Mutations in a minibinder against an OsmC-like protein

The target is an OsmC-like protein from Gammaproteobacteria.

Target sequence: MQDLPHQYHVQAQGKPGENLDVCVENVPKLTVAPPAQFGGPGDEWSPEDLFMASISSCFILSFRAIAKASKFTWSSIQCDSTGTLERVEGKTRFTKIITKATLVIPSVENIENAERLLHKAEQSCLVVNSLTSESELQCEISILE

Starting binder sequence: SYNGLTPVEAIAVLTERMLGAEDDKEFTNVMRDMIDVLDEDVSEKEFKEIQALTSARFHQYVKDHNASEEYYQDLMNVLAVMKFFYYNKF

Here is the predicted structure of the unmutated complex.
């Protein structure tokens, strides 16, 4: 792990009436448009979707790192992040983010540790920790058939 | 706090429990307890001391017991996640 501080660079560009190109060096380009809720086409990534995607991916990658270091065995994870956008005191902001983690593990005896590690992943998610939004984690743990 | 110990003392005790773990479940339980200690109000000075002492103890253990490369990597993963968690909590 490189010492802090880290820098991350993203470039976005666009023309009137066209979808945006969003670029990171050596990474496949994303196409971006406004979401349907703001009159966009609804068939491309939006800034709001990218915001939720950053939260879900940060959570899963944090969990993977913690599980690996803990030698904790798991089978699969799905993360669903839902952000609520509201107008508060004349500003429009995300007020609440609910993250639902669905984790599959091979043995029922490890449910308590699974749940605790999921909560540690949320605590270490730098994207969520950078926000003023309320955050809630909901855990659903299933046993591999 | 872990048994009323300071963070440095707690991590030292947990390090010995981790090195003595007989299976992966015990190792997981110790890692969970270590993360709980680091989740407390630990100063950066304390954390840097924890890193130095834990790293030194892991390396001495690997040398003294001729630990496998796989086990060495497991211990290095612990150090990496301790650093990751400490700097990313809040």
């Amino acid at each position: 792990m490189q010492d802090l501080p880290h820098q991350y660079h993203v470039q976005a560009q666009g023309k009137p009436g066209e979808n945006l190109d969003v670029c990171v060096e050596n990474v496949p380009k994303l196409t971006v448009a406004p979401p349907a809720q703001f009159g966009g086409p609804g068939d491309e990534w939006s800034p709001e979707d990218l915001f939720m995607a950053s939260i879900s991916s940060c959570f899963i990658l944090s969990f993977r790192a913690i599980a690996k270091a803990s030698k904790f065995t798991w089978s699969s994870i799905q993360c669903d992040s839902t952000g609520t956008l509201e107008r508060v005191e004349g500003k429009t902001r995300f007020t609440k983010i609910i993250t639902k983690a669905t984790l599959v593990i091979p043995s029922v005896e490890n449910i308590e540790n699974a749940e605790r590690l999921l909560h540690k992943a949320e605590q270490s998610c730098l994207v969520v920790n950078s926000l003023t939004s309320e955050s809630e984690l909901q855990c659903e743990i299933s046993i591999l058939e | 706090s872990y048994n009323g110990l300071t963070p440095v003392e707690a991590i030292a005790v947990l390090t010995e429990r981790m090195l003595g773990a007989e299976d992966d479940k015990e190792f997981t339980n110790v890692m969970r307890d270590m993360i709980d200690v680091l989740d407390e109000d630990v100063s950066e000075k304390e954390f840097k001391e924890i890193q130095a002492l834990t790293s030194a103890r892991f390396h001495q253990y690997v040398k003294d017991h001729n630990a496998s490369e796989e086990y060495y990597q497991d211990l290095m993963n612990v150090l990496a996640v301790m650093k990751f968690f400490y700097y990313n909590k809040f």

Every structure and every effect on binding described here is a computational prediction drawn from a modelled interface, not a measurement.

The first mutant changes D to A at position 36, in helix 2 of the binder, and is predicted to bind less strongly than the starting design. Neither can be placed reliably on the target, so contacts cannot explain the difference. The starting design remains the template, meaning the best design so far, on which each new mutation is made.

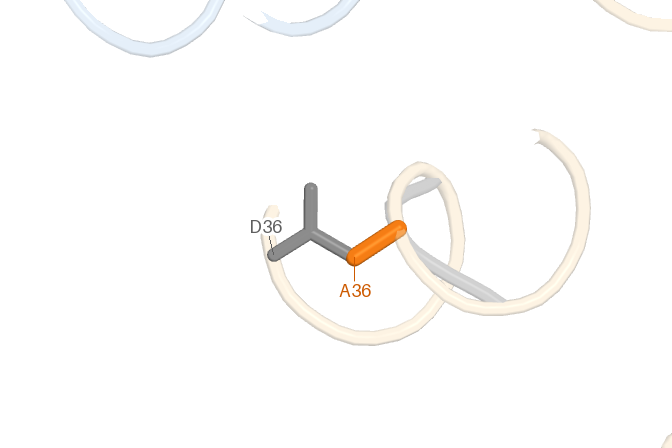
D to A at position 36, with the old binder laid onto the new pose, the old side chain gray and the new one orange; target residues, blue in close-ups, are too distant to be drawn here. These views use one predicted model apiece and draw its polar contacts as dashes; the text goes by what most predictions agree on, which may be fewer bonds.

With K to T at position 89, in the binder's C-terminal loop, the modelled mutant appears to be a weaker binder. Its position on the target is also uncertain, and K89 stays.

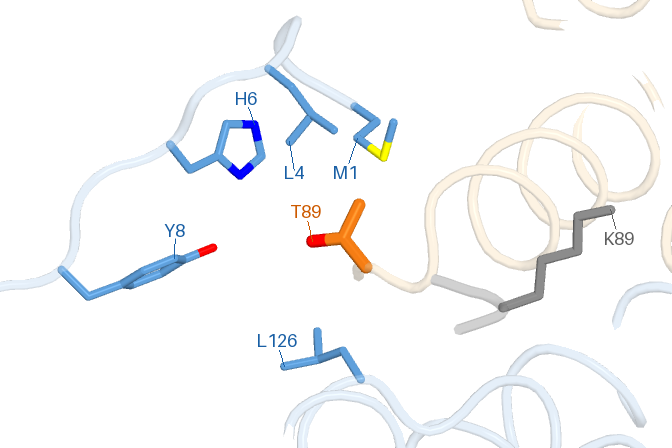
K to T at position 89, with the old binder laid onto the new pose, near target M1, L4, H6, Y8 and L126.

Changing T to Q at position 28, in helix 2, is predicted to hurt binding. There is again no trustworthy interface to interpret, and the mutation is dropped.

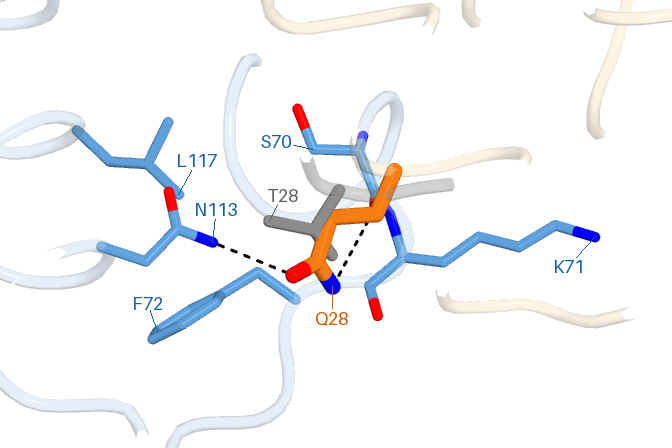
T to Q at position 28, with target S70, K71, F72, N113 and L117.

The mutant with I to V at position 35, also in helix 2, is computed to bind less favorably than the template. Valine is a shorter relative of isoleucine, and neither gives a well-defined complex.

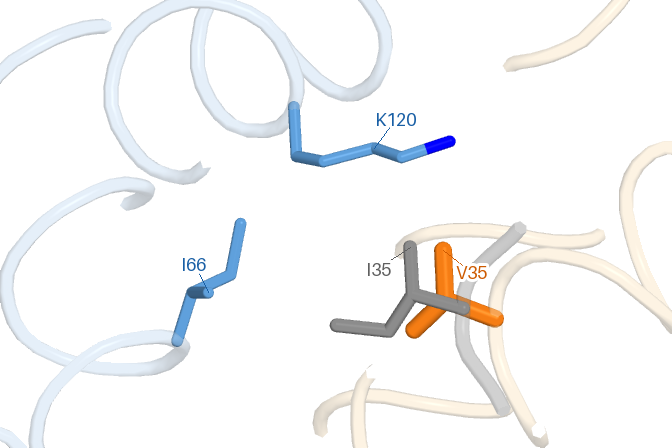
I to V at position 35, with target I66 and K120.

A change of D to Y at position 74, in helix 4, is expected to loosen binding. It trades a negative charge for an aromatic ring, but with the binding mode unresolved, the cause of the loss is unclear.

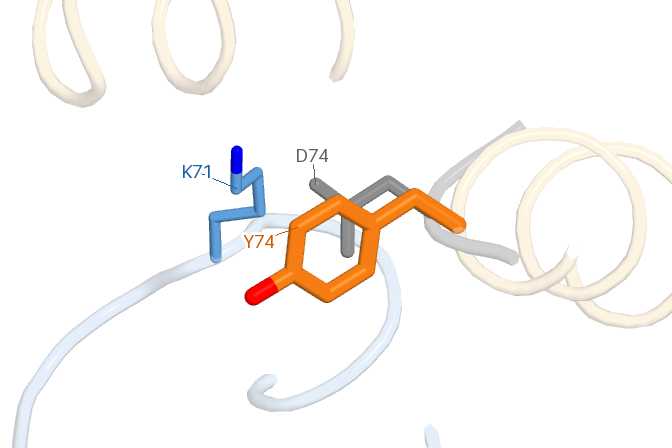
D to Y at position 74, with target K71.

Bearing I to L at position 35, the binder is predicted to bind far more strongly. It now takes a well-defined position, with L35 resting against target K120, a lysine whose long hydrocarbon stem offers a nonpolar surface. Isoleucine and valine both branch at the beta carbon, next to the backbone, whereas leucine branches one carbon farther out. That shape probably suits the helix better and presents the side chain more effectively to the target. This mutant becomes the template.

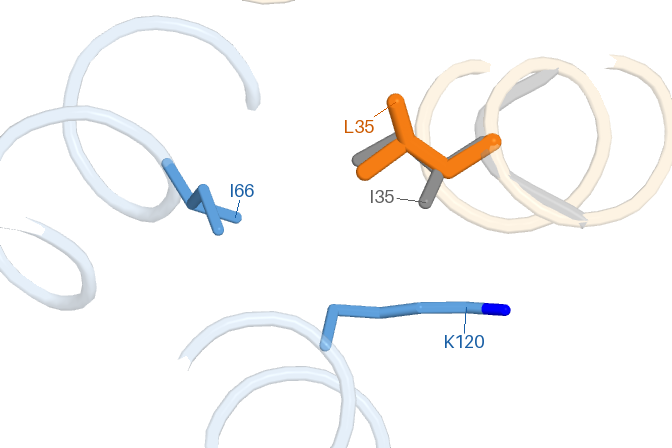
I to L at position 35, with target I66 and K120.

The mutant with Y to Q at position 71, in helix 4, seems about as good a binder as the template when modelled. Neither side chain keeps a consistent contact with the target, which may be why the exchange matters little. The binder keeps Y71.

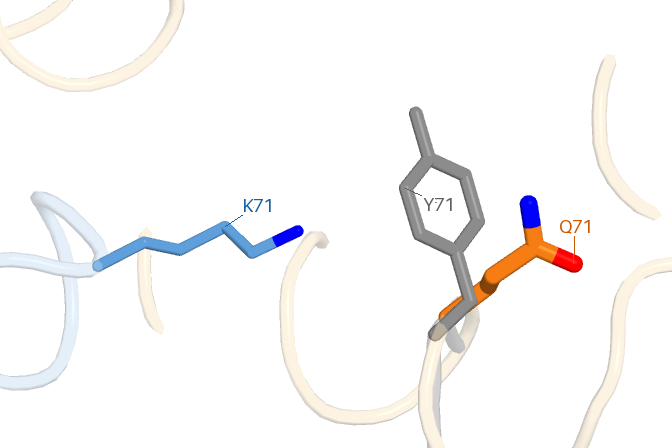
Y to Q at binder position 71, with target K71.

Changing D to G at position 36 is predicted to hurt binding severely. In the template, D36 forms salt bridges with target R116 and K120, while the mutant no longer has a reliable placement. Glycine removes the charge and also tends to destabilize helices. Since helix-friendly alanine was unfavorable too, albeit in the starting design, the lost charge is probably part of the cause.

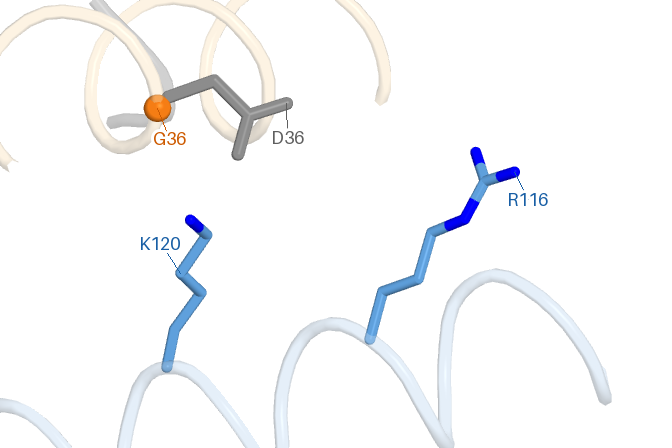
D to G at position 36, with target R116 and K120.

With F to E at position 27, in helix 2, binding is computed to be far less favorable. F27 lies against target S70 and K71. Glutamate still touches K71 and forms a salt bridge with it, but gives up S70. Elsewhere, binder D24 loses its salt bridge to target K71, binder N77 leaves target A69, and binder F90 loses its backbone hydrogen bond to target Q123. The new charge may simply compete with D24, while sacrificing a ring that helps seat the binder.

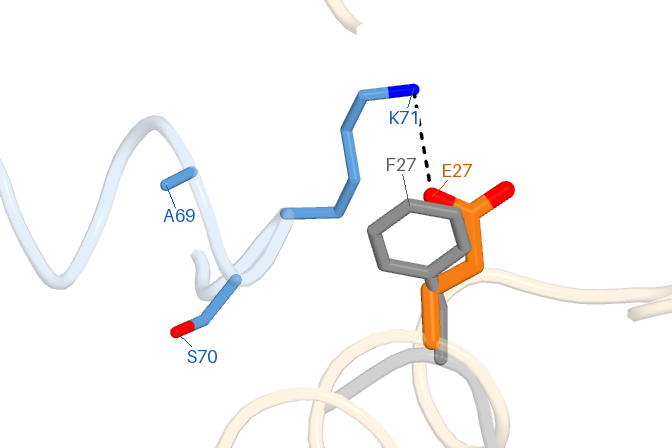
F to E at position 27, with target A69, S70 and K71.

The mutant with N to L at position 88, in helix 4, is expected to bind much as the template does. Both residues sit against target S124 and L126 and hydrogen-bond to target N129 through the binder's backbone, so the asparagine amide appears dispensable. Binder F84 gains contact with target I66, without evident benefit. N88 is retained.

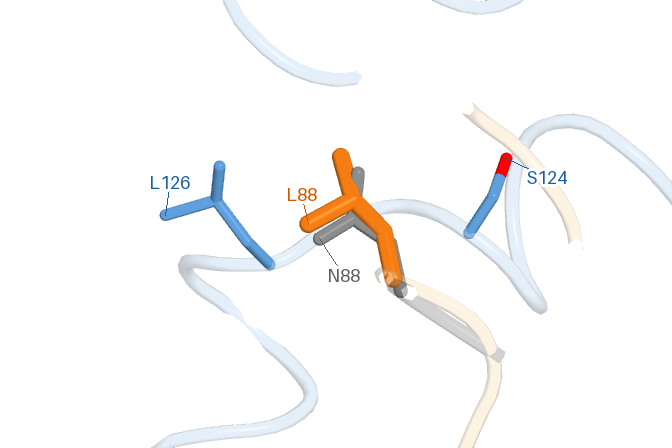
N to L at position 88, with target S124 and L126.

Carrying F to W at position 27, the binder is predicted to bind more strongly. Tryptophan preserves the packing against target S70 and K71 and adds a hydrogen bond to the backbone of target A69. Its ring has an NH donor that phenylalanine lacks, and the combination of aromatic surface and hydrogen bond seems to outweigh the loss of the salt bridge between binder D24 and target K71. The template now carries L35 and W27.

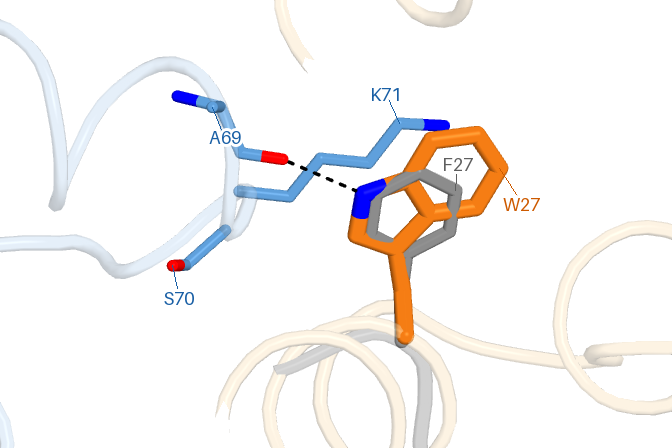
F to W at position 27, with target A69, S70 and K71.

Modelled on this template, T to Q at position 28 gives a much weaker binder. T28 hydrogen-bonds to the backbone of target S70, through both side chain and backbone, and nestles against target F72 and N113. Glutamine touches target S70, K71 and F72, but bonds to the backbone of K71 instead. Binder N29 and R32 also lose their hydrogen bonds to target N113, suggesting that the longer side chain displaces this stretch of helix.

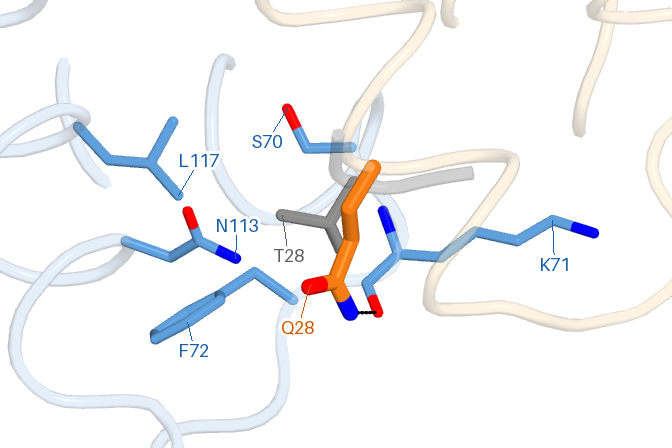
T to Q at position 28, shown among target S70, K71, F72, N113 and L117.

Changing D to W at position 24, in helix 2, is predicted to hurt binding badly. Either residue touches target K71, but in the mutant, binder T28 loses its backbone-to-backbone hydrogen bond with target S70 and its contact with target F72. The bulky ring may disturb the fit one helical turn away, and removing a negative charge near a lysine may add to the cost.

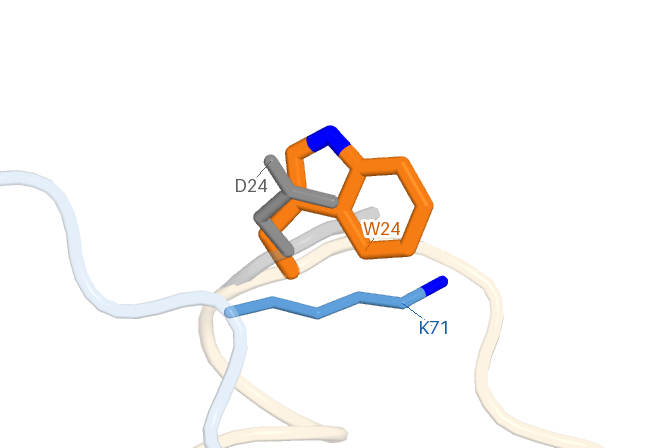
D to W at position 24, with target K71.

The mutant with T to S at position 28 binds less favorably than the template in the computed complex. Serine keeps a hydrogen bond to the backbone of target S70, but loses the backbone-to-backbone bond and the packing against target F72 and N113. The bonds from binder N29 and R32 to target N113 disappear as well. Threonine's methyl group, which serine lacks, probably helps hold this region in place.

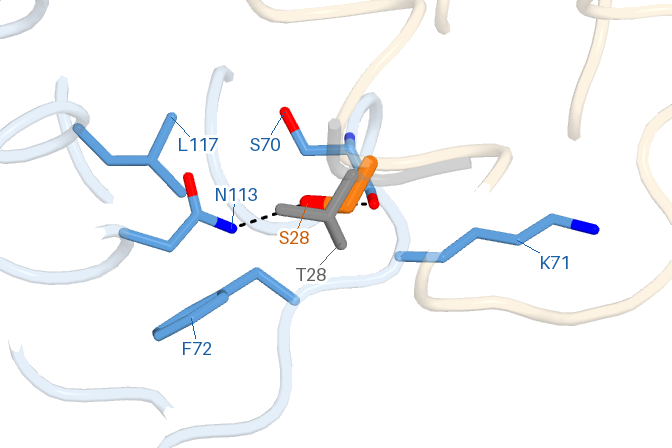
T to S at position 28, with target S70, K71, F72, N113 and L117.

A change of F to N at position 90, the binder's C-terminal residue, is expected to tighten binding. Both residues make a backbone-to-backbone hydrogen bond with target Q123 and lie against target N129, so the contacts do not explain the gain. N90 joins L35 and W27 in the template.

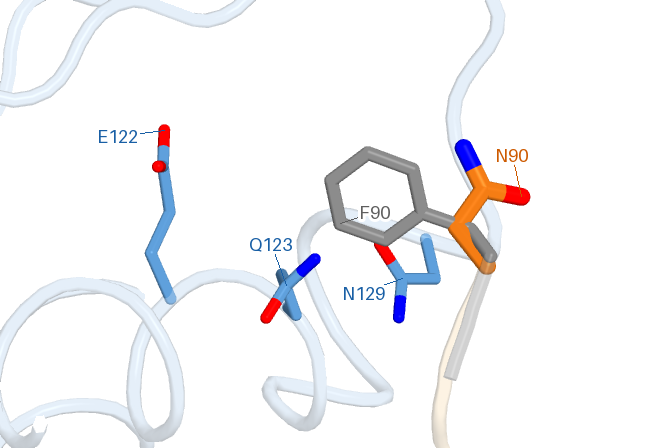
F to N at position 90, with target E122, Q123 and N129.

Bearing T to V at position 28, the binder is predicted to bind less strongly. Valine has nearly the shape of threonine and touches target S70, F72 and N113, but it has no hydroxyl, and the hydrogen bond to the S70 backbone is lost. A new contact between binder K83 and target M1 does not make up the difference. Together with serine and glutamine, valine suggests that this site needs a hydroxyl and a methyl on one compact side chain.

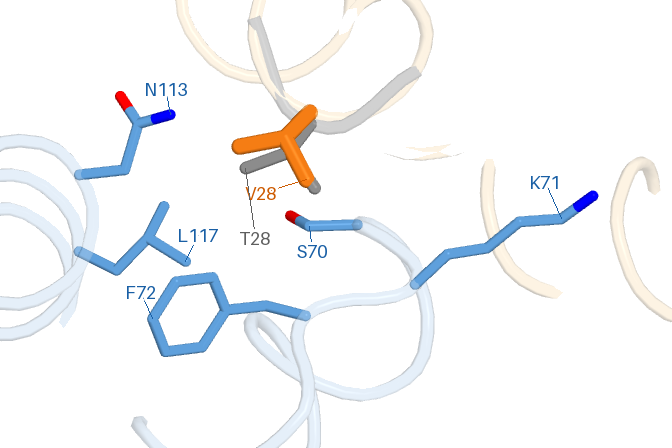
T to V at position 28, with target S70, K71, F72, N113 and L117.

With L to F at position 35, the modelled mutant seems about equal to the template as a binder. Phenylalanine keeps the contact with target K120 and also reaches target I66 and L117, so added contacts need not improve a design. Like leucine, it lacks a beta branch, which fits the earlier inference about this position. L35 stays.

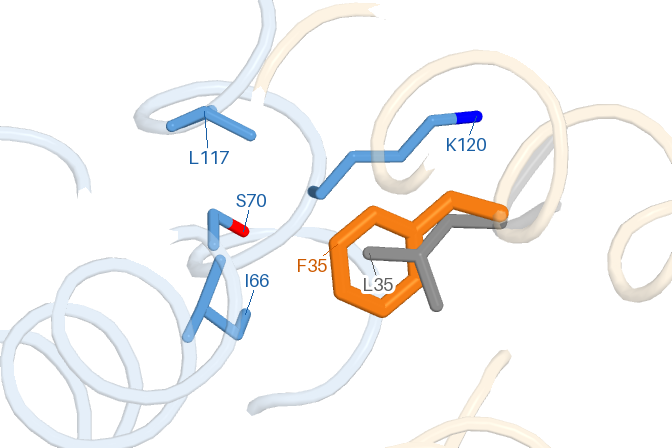
L to F at position 35, with target I66, S70, L117 and K120.

The best design overall combines I to L at position 35, F to W at position 27 and F to N at position 90. It is predicted to bind far better than the starting design, and its interface is modelled with confidence.

Final binder sequence: SYNGLTPVEAIAVLTERMLGAEDDKEWTNVMRDMLDVLDEDVSEKEFKEIQALTSARFHQYVKDHNASEEYYQDLMNVLAVMKFFYYNKN

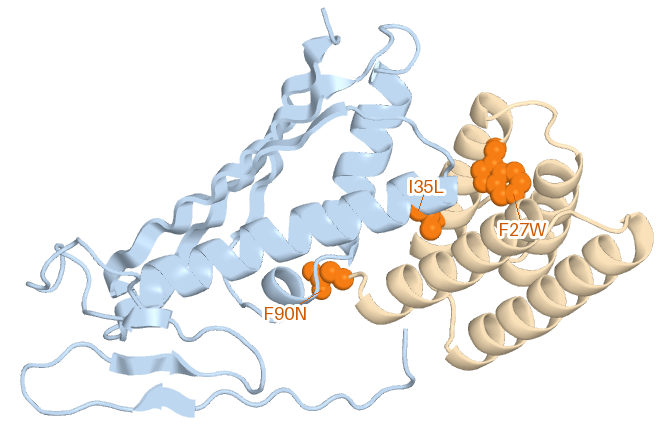
The whole final complex, with the target pale blue, the binder pale orange and the side chains that differ from the start as orange spheres.

The predictions favor a binder that meets this target with helices 2 and 4. On helix 4, D74 and K83 form salt bridges with target K71 and D3, respectively. Binder V81 covers target A65, I66 and A69, while binder F84, F85 and N88 gather around target S124. Most of these roles rest on the modelled structure alone. Leucine is tolerated at position 88, and just past the helix, asparagine is preferred to phenylalanine at position 90.

The clearest preferences lie on helix 2. The predictions favor an aromatic residue at position 27, best of all tryptophan, which also bonds to the target backbone. They favor threonine at position 28 for its combined hydrogen bonding and packing, leucine or phenylalanine at position 35 against target K120, and aspartate at position 36 to pair with target R116 and K120. They argue against tryptophan at position 24, glutamate at position 27, glutamine, serine or valine at position 28, beta-branched residues at position 35, and removal of the negative charge at position 36.